Nanobody edits against a Chryseolinea DinB family protein

Target, a DinB family protein from Chryseolinea (possibly a single domain of it): MTTNQLLSTLQSNIHALVETVETEFMPLPDAALNTKEAPDRWSILECLEHLNRYSRYYNTALAKAIARAKTQNQARDEQARSTWLGQKFIAMVHPSNVKKQKTFKSMNPAQSVLDRSVVDEWMHHQEQRLELLKEARSINLNQSHVPIEFFKWLRLNVGDTFQLLVAHEQRHLLQALRVKARVEPVFAPALKV

Starting binder, a 125-residue nanobody: QVQLVESGGGLVQTGGSLRLSCAASGRTSSLRAMGWFRQAPGKEREFVSSIYLSSGIPFYANSVKGRFTISRDNAKNTVYLQMNSLKAEDTAVYYCAAADRLGALRLLGDGDIYWGQGTQVTVSS

Structure prediction before any mutation:
């Protein structure tokens, strides 16, 4: 896959995620956004807060990697190549992976006090990530690396890091859509027959 | 309909300061973001700064980071742009912008954006 094809696909995927949040979640009442269907399941806001915790680390780490790559005057590569390690992490979080994954404690939003500002922060992180994708067009995605949070001795290249983050966002937005389907009837019941 | 009225433009020397205001009126309850764009003669309109009205989260173009500060007063439906350390390249007509969607000001262009009439800022040496 070319670098430009990859980055354009990721940009389009982020735009679709933004559209989903704006059309499906923003119109809901605050109470619906915060409703848990069970004590051990996340609300819509908890799904978004989980994503925000990853974005706080990775948007900063990507910005540093891209800035360093620009100062190193790397030869641009027209091909984006996924590594075996990158493919493994991407597959683990991919929306098609039905296997439930345990969440690190610091990334677990449970017992957080959350309000609608979580959505604003999520949107801000998407705007930052789109800017990072634009900046990444001028660097070598294969030679620039980001330390994996919680396993900082392991590194992913910038291309795989972007793919991981977008797949992770897609996974938890699908989760949030399932939560919406279960909680929304309580706040806006359908026509009764 | 939303109406935006800018004020506070004028002439200022390099290194000086200016504060722009933009008051929104009309159907303002649906507004989610407000901000500022600018256009110098012969140039394209460019993004300067935005703020999410509910959370107060700001964003700045790289050319103005550290010099400009955006703020809002939701009770007055007003946003402010404090412009410090002004440079000749800041000379432009400054337009207030508002949108019903958080992403519209930076991501979607001016298709879903309400615009003010603009206020002139001139920075002389």
């Amino acid at each position: 896959m070319t670098t430009n094809q990859l980055l354009s696909t990721l940009q389009s995927n982020i735009h679709a995620l933004v559209e989903t949040v704006e059309t499906e979640f923003m119109p809901l009442p605050d109470a619906a956004l915060n409703t848990k269907e069970a004590p051990d399941r996340w609300s819509i806001l908890e799904c978004l807060e989980h994503l925000n915790r990853y974005s706080r680390y990775y948007n900063t780490a990507l910005a540093k990697a891209i800035a360093r790559a620009k100062t190193q005057n790397q030869a641009r590569d027209e091909q984006a190549r996924s590594t075996w390690l990158g493919q493994k992490f991407i597959a683990m979080v991919h929306p098609s992976n039905v296997k439930k994954q345990k969440t690190f404690k610091s990334m677990n939003p449970a017992q957080s006090v959350l309000d609608r500002s979580v959505v604003d922060e999520w949107m801000h992180h998407q705007e930052q990530r789109l800017e990072l994708l634009k900046e990444a067009r001028s660097i070598n995605l294969n030679q620039s690396h980001v330390p994996i949070e919680f396993f900082k001795w392991l590194r992913l290249n910038v291309g795989d890091t972007f793919q991981l983050l977008v797949a992770h966002e897609q996974r938890h937005l699908l989760q949030a859509l399932r939560v919406k389907a279960r909680v929304e009837p309580v706040f806006a019941p359908a026509l009764k027959v | 309909q939303v109406q935006l009225v800018e004020s506070g433009g004028g002439l200022v020397q390099t290194g000086g300061s200016l504060r722009l205001s933009c008051a929104a009126s009309g159907r303002t309850s649906s507004l989610r973001a407000m901000g500022w764009f600018r256009q110098a003669p012969g140039k394209e309109r460019e993004f300067v700064s935005s703020i999410y009205l509910s959370s107060g989260i700001p964003f700045y173009a790289n050319s103005v980071k550290g010099r400009f500060t955006i703020s809002r007063d939701n009770a007055k439906n007003t946003v402010y742009l404090q412009m410090n350390s002004l440079k000749a390249e800041d000379t432009a007509v400054y337009y207030c912008a508002a949108a019903d969607r958080l992403g519209a000001l930076r991501l979607l262009g001016d298709g879903d954006i309400y615009w003010g009439q603009g206020t002139q800022v001139t920075v002389s040496s």

The site lay on two helical stretches of the target, roughly His15 to Met26 and Arg116 to Glu131. It was rich in acidic residues, with Met26, Met123 and His124 among them. The starting binder met the second stretch with Tyr52, Ser55, Ile57 and Phe59 of CDR2. In CDR3, Arg101 and Gly103 faced the first stretch, Arg106 and Leu107 faced the second, and Leu102 bridged the two.

All structures and binding effects described here were computed, and none was measured. Residues are numbered sequentially along each chain, not by an antibody scheme. Each round edited the template, meaning the best binder up to that point.

Round 1. S55R, I57H and R101F gave what was likely a much poorer binder than the template, with no reliable pose. Binder Ser55 had hydrogen-bonded to target Asp120, Ile57 had rested on target Asp120 and His124, and Arg101 had formed a salt bridge with target Glu19. Phenylalanine cannot supply that charge, but the loss could not be assigned to one edit.

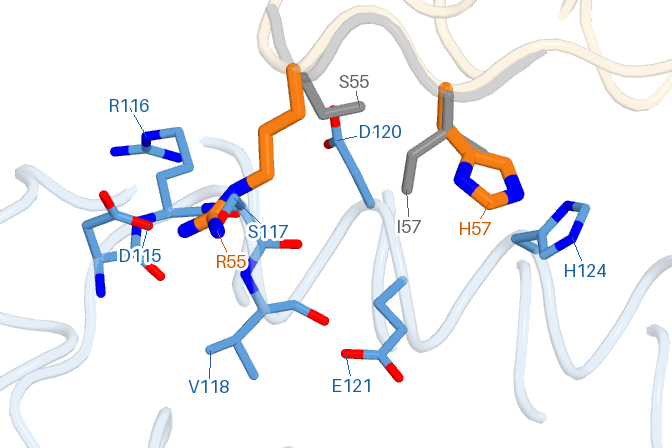
S55R and I57H overlaid on the template's pose near target Asp120 and His124, with old side chains gray, new ones orange and target residues blue. Only one of the repeated predictions is pictured each time, with dashes for its possible hydrogen bonds; a bond that most other predictions lack is treated as absent in the text.

Round 2. The binder was modified through R32I, Y52N and L107V, and its predicted affinity fell sharply. Binder Tyr52 had covered target Asp120, Met123 and His124 and hydrogen-bonded to Glu127. Binder Leu107 had lain against target Glu127 and Leu130, while Arg32 only grazed target Met26. The shorter replacements plausibly left this surface uncovered, although no dependable complex was obtained to show it.

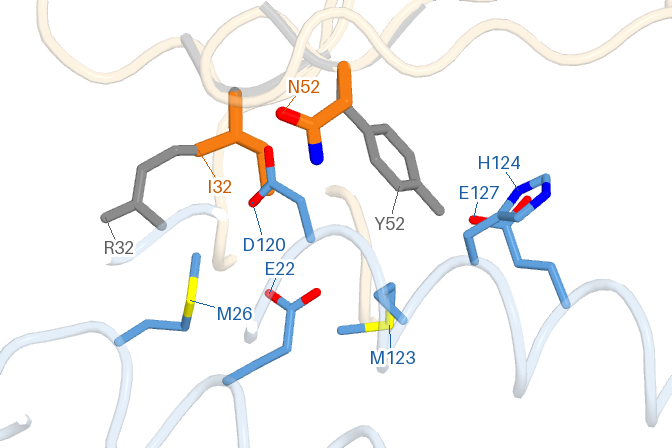
Y52N and R32I overlaid on the template's pose, with target Met26, Asp120, Met123, His124 and Glu127.

Round 3. With G103R in the binder, the complex was expected to be far less stable. Binder Gly103 had made a backbone hydrogen bond to target Glu22, and the variant could not be placed with confidence. Arginine complements an acidic surface in charge, but there was probably too little room where the loop ran so close to the helix.

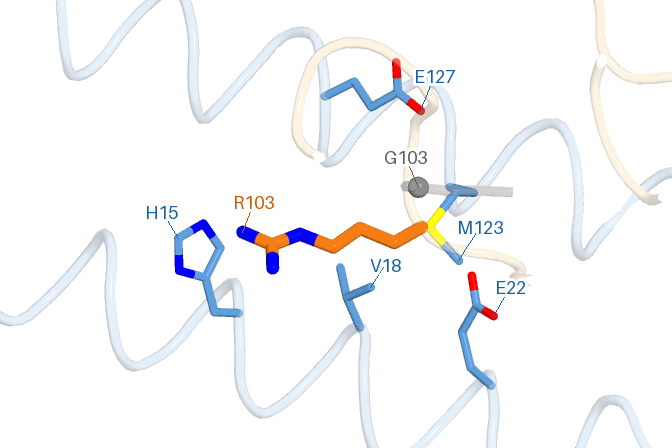
G103R overlaid on the template's pose, with target Val18, Glu22, Met123 and Glu127.

Round 4. In silico, L102A lowered affinity for the target. Alanine kept the backbone hydrogen bond to target Glu22 but lost the leucine's packing against Met26, Asp120 and Met123. A new contact between binder Ser55 and target Ser117 did not compensate. The leucine's value apparently lay in nonpolar bulk that reached both methionines.

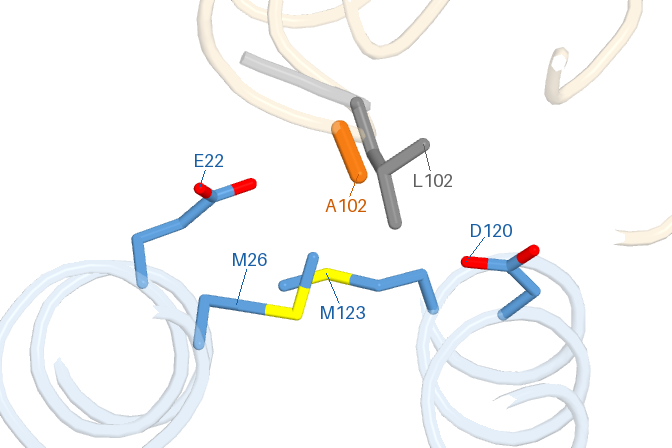
L102A beside target Glu22, Met26, Asp120 and Met123.

Round 5. Carrying S54E, S55K and G103Y, the binder was predicted to be severely impaired relative to the template, and its position became uncertain. Binder Ser54 had brushed target Asp120, so glutamate may have been repelled there. Lysine replaced the hydrogen-bonding Ser55, and tyrosine, like the earlier arginine, may have been too large for position 103.

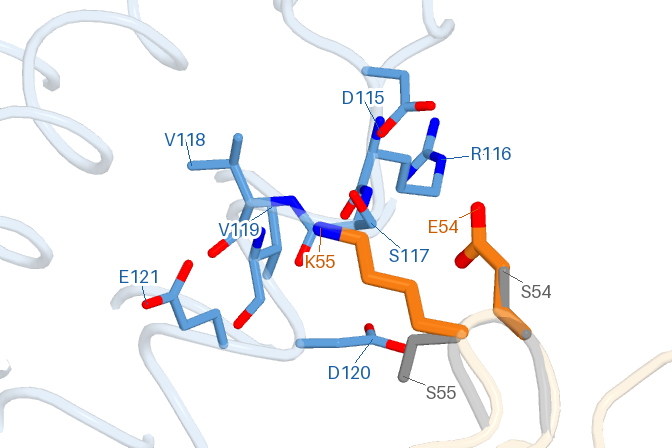
S55K and S54E overlaid on the template's pose, with target Arg116, Ser117, Asp120 and Glu121.

Round 6. L102A, L108G and I113A were likely a major setback, leaving no trustworthy pose. Binder Leu108 and Ile113 had made no steady target contact, yet the result was worse than with L102A alone. The contacts did not explain the difference; these side chains may have supported the shape of CDR3.

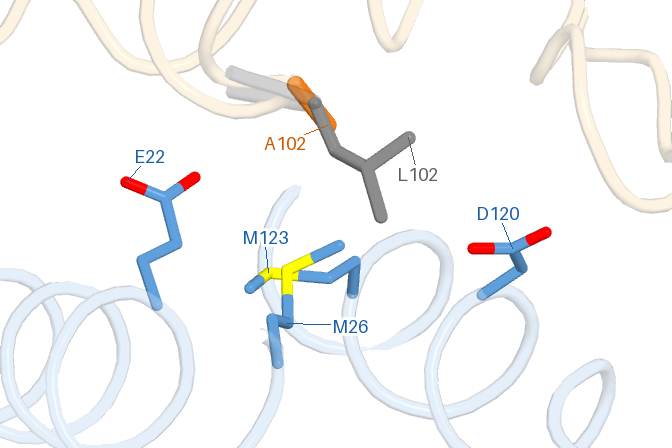
L102A with target Glu22, Met26, Asp120 and Met123.

Round 7. S54N, G103S and I113L gave what was likely a better binder than the template. Binder Asn54 lightly touched target Ser117 as well as Asp120. Binder Ser103 grazed target Val18 and Glu22 in place of the glycine's backbone hydrogen bond, and position 113 still had no steady contact. These light contacts did not account for the gain, nor could any one edit be credited. All three were carried forward.

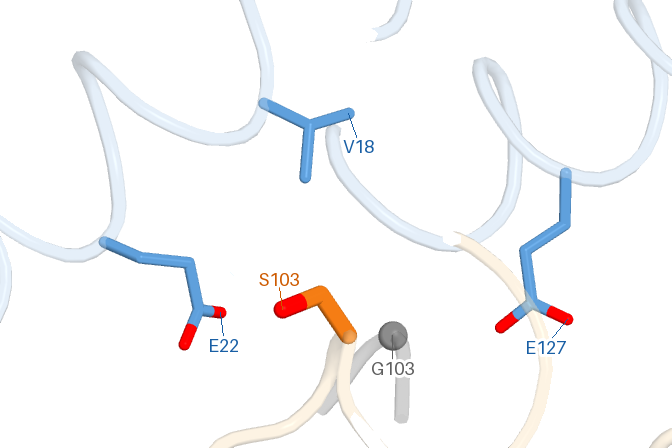
G103S beside target Val18, Glu22 and Glu127.

Round 8. F59L, R106I and L107A were introduced, and computed affinity dropped steeply, with no well-defined complex. In the template, binder Phe59 had leaned on target His124 and Glu127, Arg106 had formed salt bridges with target Glu127 and Glu131, and Leu107 had packed against target Val18, Glu127 and Leu130. Giving up charge pairing and nonpolar cover together may have loosened this end of the interface.

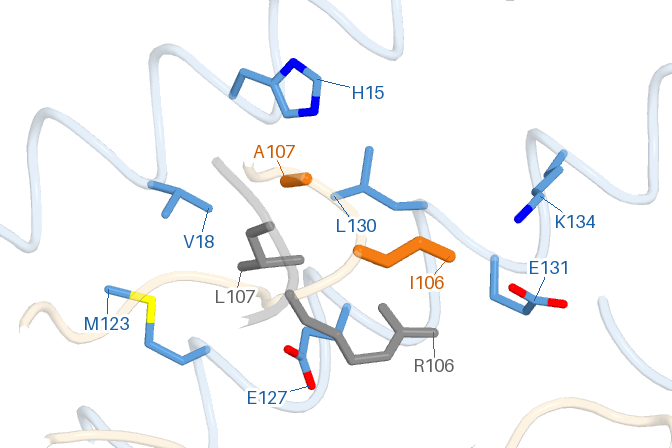
R106I and L107A with target Val18, Glu127, Leu130 and Glu131.

Round 9. Once the binder acquired I57L, R101G and R106L, the modelled complex was much less stable and had no settled arrangement. Binder Arg101 had paired with target Glu19 and Glu22, so the variant lost positive charge opposite both helices. Leucine also changed the branching of the side chain that sat on target Asp120 and His124. These effects could not be separated.

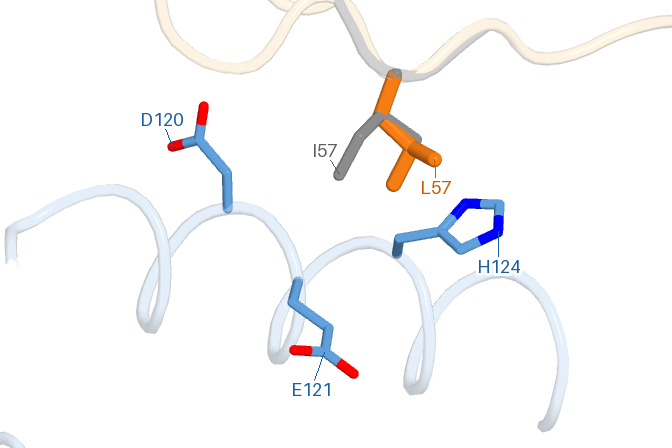
I57L overlaid on the template's pose, with target Asp120, Glu121 and His124.

Round 10. R106S was predicted to lower affinity greatly, and no credible pose was found. Serine is too short and lacks the charge to replace the salt bridges from binder Arg106 to target Glu127 and Glu131. Because the edit stood alone, it suggested that this particular template depended on the arginine.

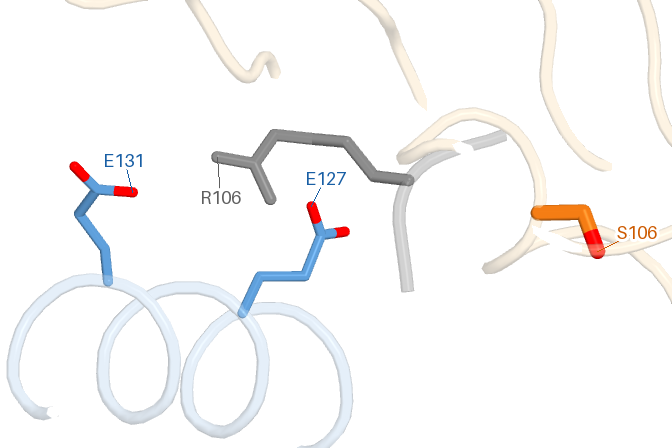
R106S overlaid on the template's pose, with target Glu127 and Glu131.

Round 11. Carrying S55D, the binder was heavily impaired in predicted binding and could not be reliably positioned. Binder Ser55 had engaged target Asp120 through both backbone and side-chain hydrogen bonds. Aspartate probably replaced a well-placed hydroxyl donor with a charge repelled by target Asp120 and nearby Glu121.

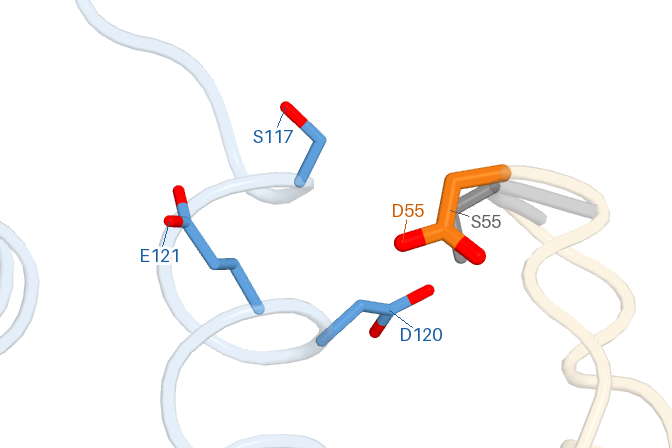
S55D overlaid on the template's pose, with target Ser117, Asp120 and Glu121.

Round 12. Y52R, L102E and R106E were likely a large setback, and the binding geometry was left unresolved. The edits removed the binder's aromatic ring from target Met123 and His124, put a charge where its leucine had met target Met26 and Met123, and reversed the charge facing target Glu127 and Glu131. Any of these could have contributed.

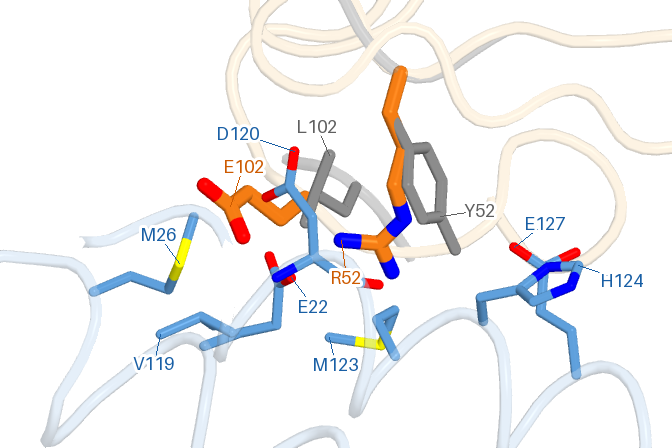
Y52R and L102E overlaid on the template's pose, with target Glu22, Met26, Asp120, Met123 and His124.

Round 13. Y52G, S55G and R106N gave what was likely a far poorer binder than the template, without a convincing pose. The glycines stripped CDR2 of the tyrosine ring and of the hydroxyls directed at target Glu127 and Asp120, and may have made the loop more flexible. Asparagine also removed the charge at binder position 106.

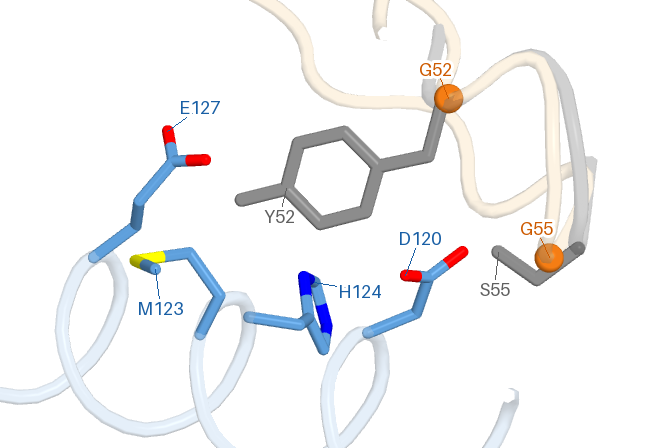
Y52G and S55G overlaid on the template's pose, with target Asp120, Met123, His124 and Glu127.

Round 14. The binder was modified through S103G, and its expected affinity fell a long way. Binder Ser103 had made only glancing contact with target Val18 and Glu22, which did not explain why no reliable pose remained. Serine may have restrained the loop. The starting binder had been placed successfully with glycine, however, so the need for serine seemed to depend on the accompanying Asn54 or Leu113.

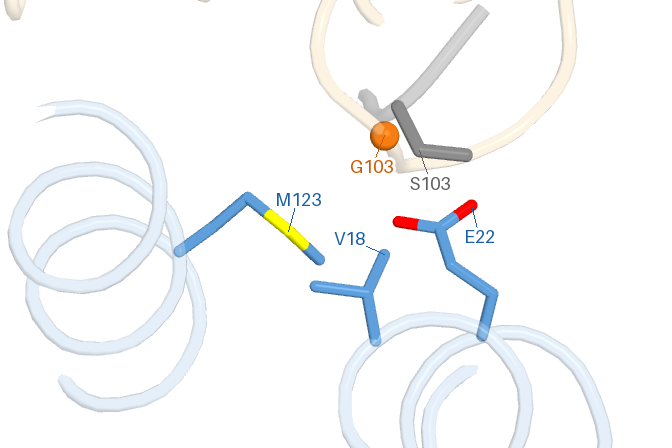
S103G overlaid on the template's pose, with target Val18, Glu22 and Met123.

Round 15. With S29F, F59V and R106G in the binder, the complex was predicted to be more stable. Binder Phe29 made no steady contact, Val59 only skimmed target His124 and Glu127, and Gly106 gave up the salt bridges to graze target Glu127. Elsewhere, binder Leu107 left target Leu130 but gained a backbone hydrogen bond to Glu127, while Ser55 reached target Ser117 and Leu102 reached target Val119.

Glycine may have allowed a closer fit that the other replacements at 106 did not, or the accompanying edits may have offset the lost arginine. No variant distinguished these possibilities. All three edits entered the template.

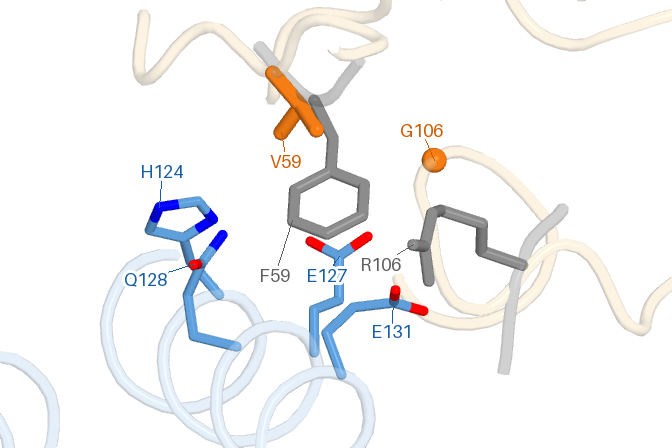
F59V and R106G with target His124, Glu127 and Glu131.

Round 16. In silico, S55L, S103T and L107I reduced affinity drastically, and the pose became unreliable. Leucine lacked the hydroxyl that binder Ser55 had offered target Asp120. Threonine and isoleucine both branch next to the backbone, which may have crowded binder position 103 against target Glu22 and position 107 against target Glu127 and Glu131.

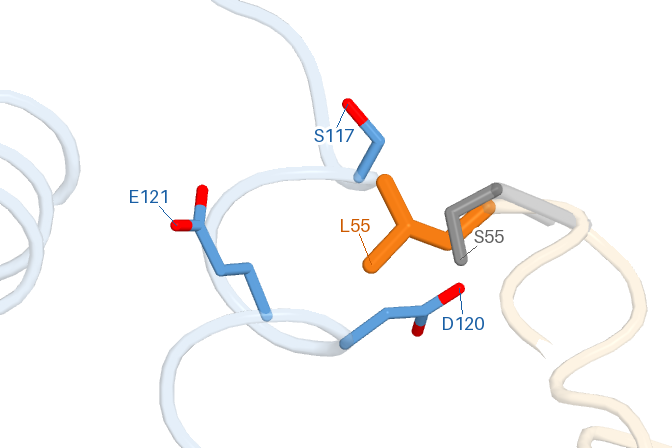
S55L overlaid on the template's pose, with target Ser117, Asp120 and Glu121.

Round 17. Carrying D100A, the binder was improved in predicted binding relative to the template. Neither aspartate nor alanine at this CDR3 position touched the target steadily, but binder Leu108 gained packing against target Val18. The effect was presumably indirect, through a shift in the loop or the removal of negative charge near an acidic site. The edit was kept.

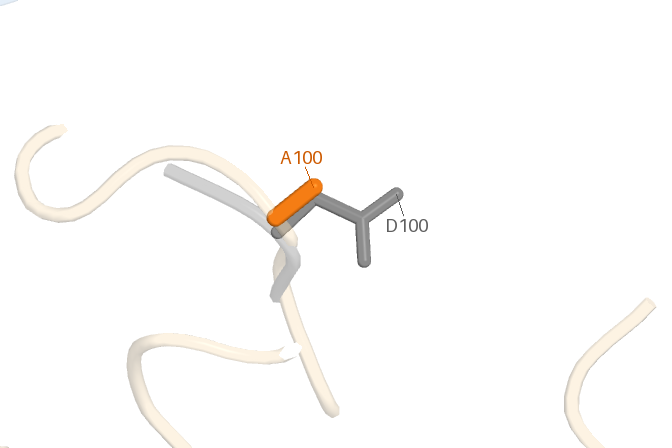
D100A in the binder, with no target residue close enough to be drawn.

The best design came from round 17 and carried S29F, S54N, F59V, D100A, G103S, R106G and I113L. It was predicted to bind far better than the starting binder, with a confidently modelled interface.

Final binder: QVQLVESGGGLVQTGGSLRLSCAASGRTFSLRAMGWFRQAPGKEREFVSSIYLNSGIPVYANSVKGRFTISRDNAKNTVYLQMNSLKAEDTAVYYCAAAARLSALGLLGDGDLYWGQGTQVTVSS

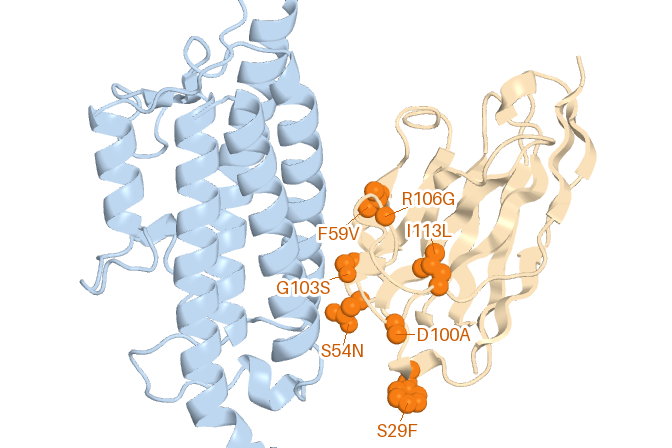
The whole final complex, with the target pale blue, the binder pale orange and the side chains that differ from the start as orange spheres.

The predictions favored a binder that met this acidic surface with small hydrogen-bond donors and covered its nonpolar parts with larger side chains. Single edits gave the clearest support to three binder positions: a hydroxyl at 55 for target Asp120, a leucine-sized nonpolar residue at 102 for target Met26 and Met123, and serine at 103, which in the final model hydrogen-bonded to target Glu22.

Other preferences rested on contacts and combined edits. They were an aromatic donor at binder position 52 across target Met123, His124 and Glu127, isoleucine at 57 on target His124, and arginine at 101 for target Glu19. Leucines at 107 and 108 covered target Glu127, Glu131, Val18 and Met123. Position 106 depended on context: arginine was favored beside Phe59, whereas glycine served together with Val59 and Phe29.

The predictions disfavored negative charge at binder positions 55 and 100, bulk at 103, and trimming of Leu102. Positive charge did not help where there seemed to be no room for it, so the models favored fitting each side chain to its space before matching the target's charge.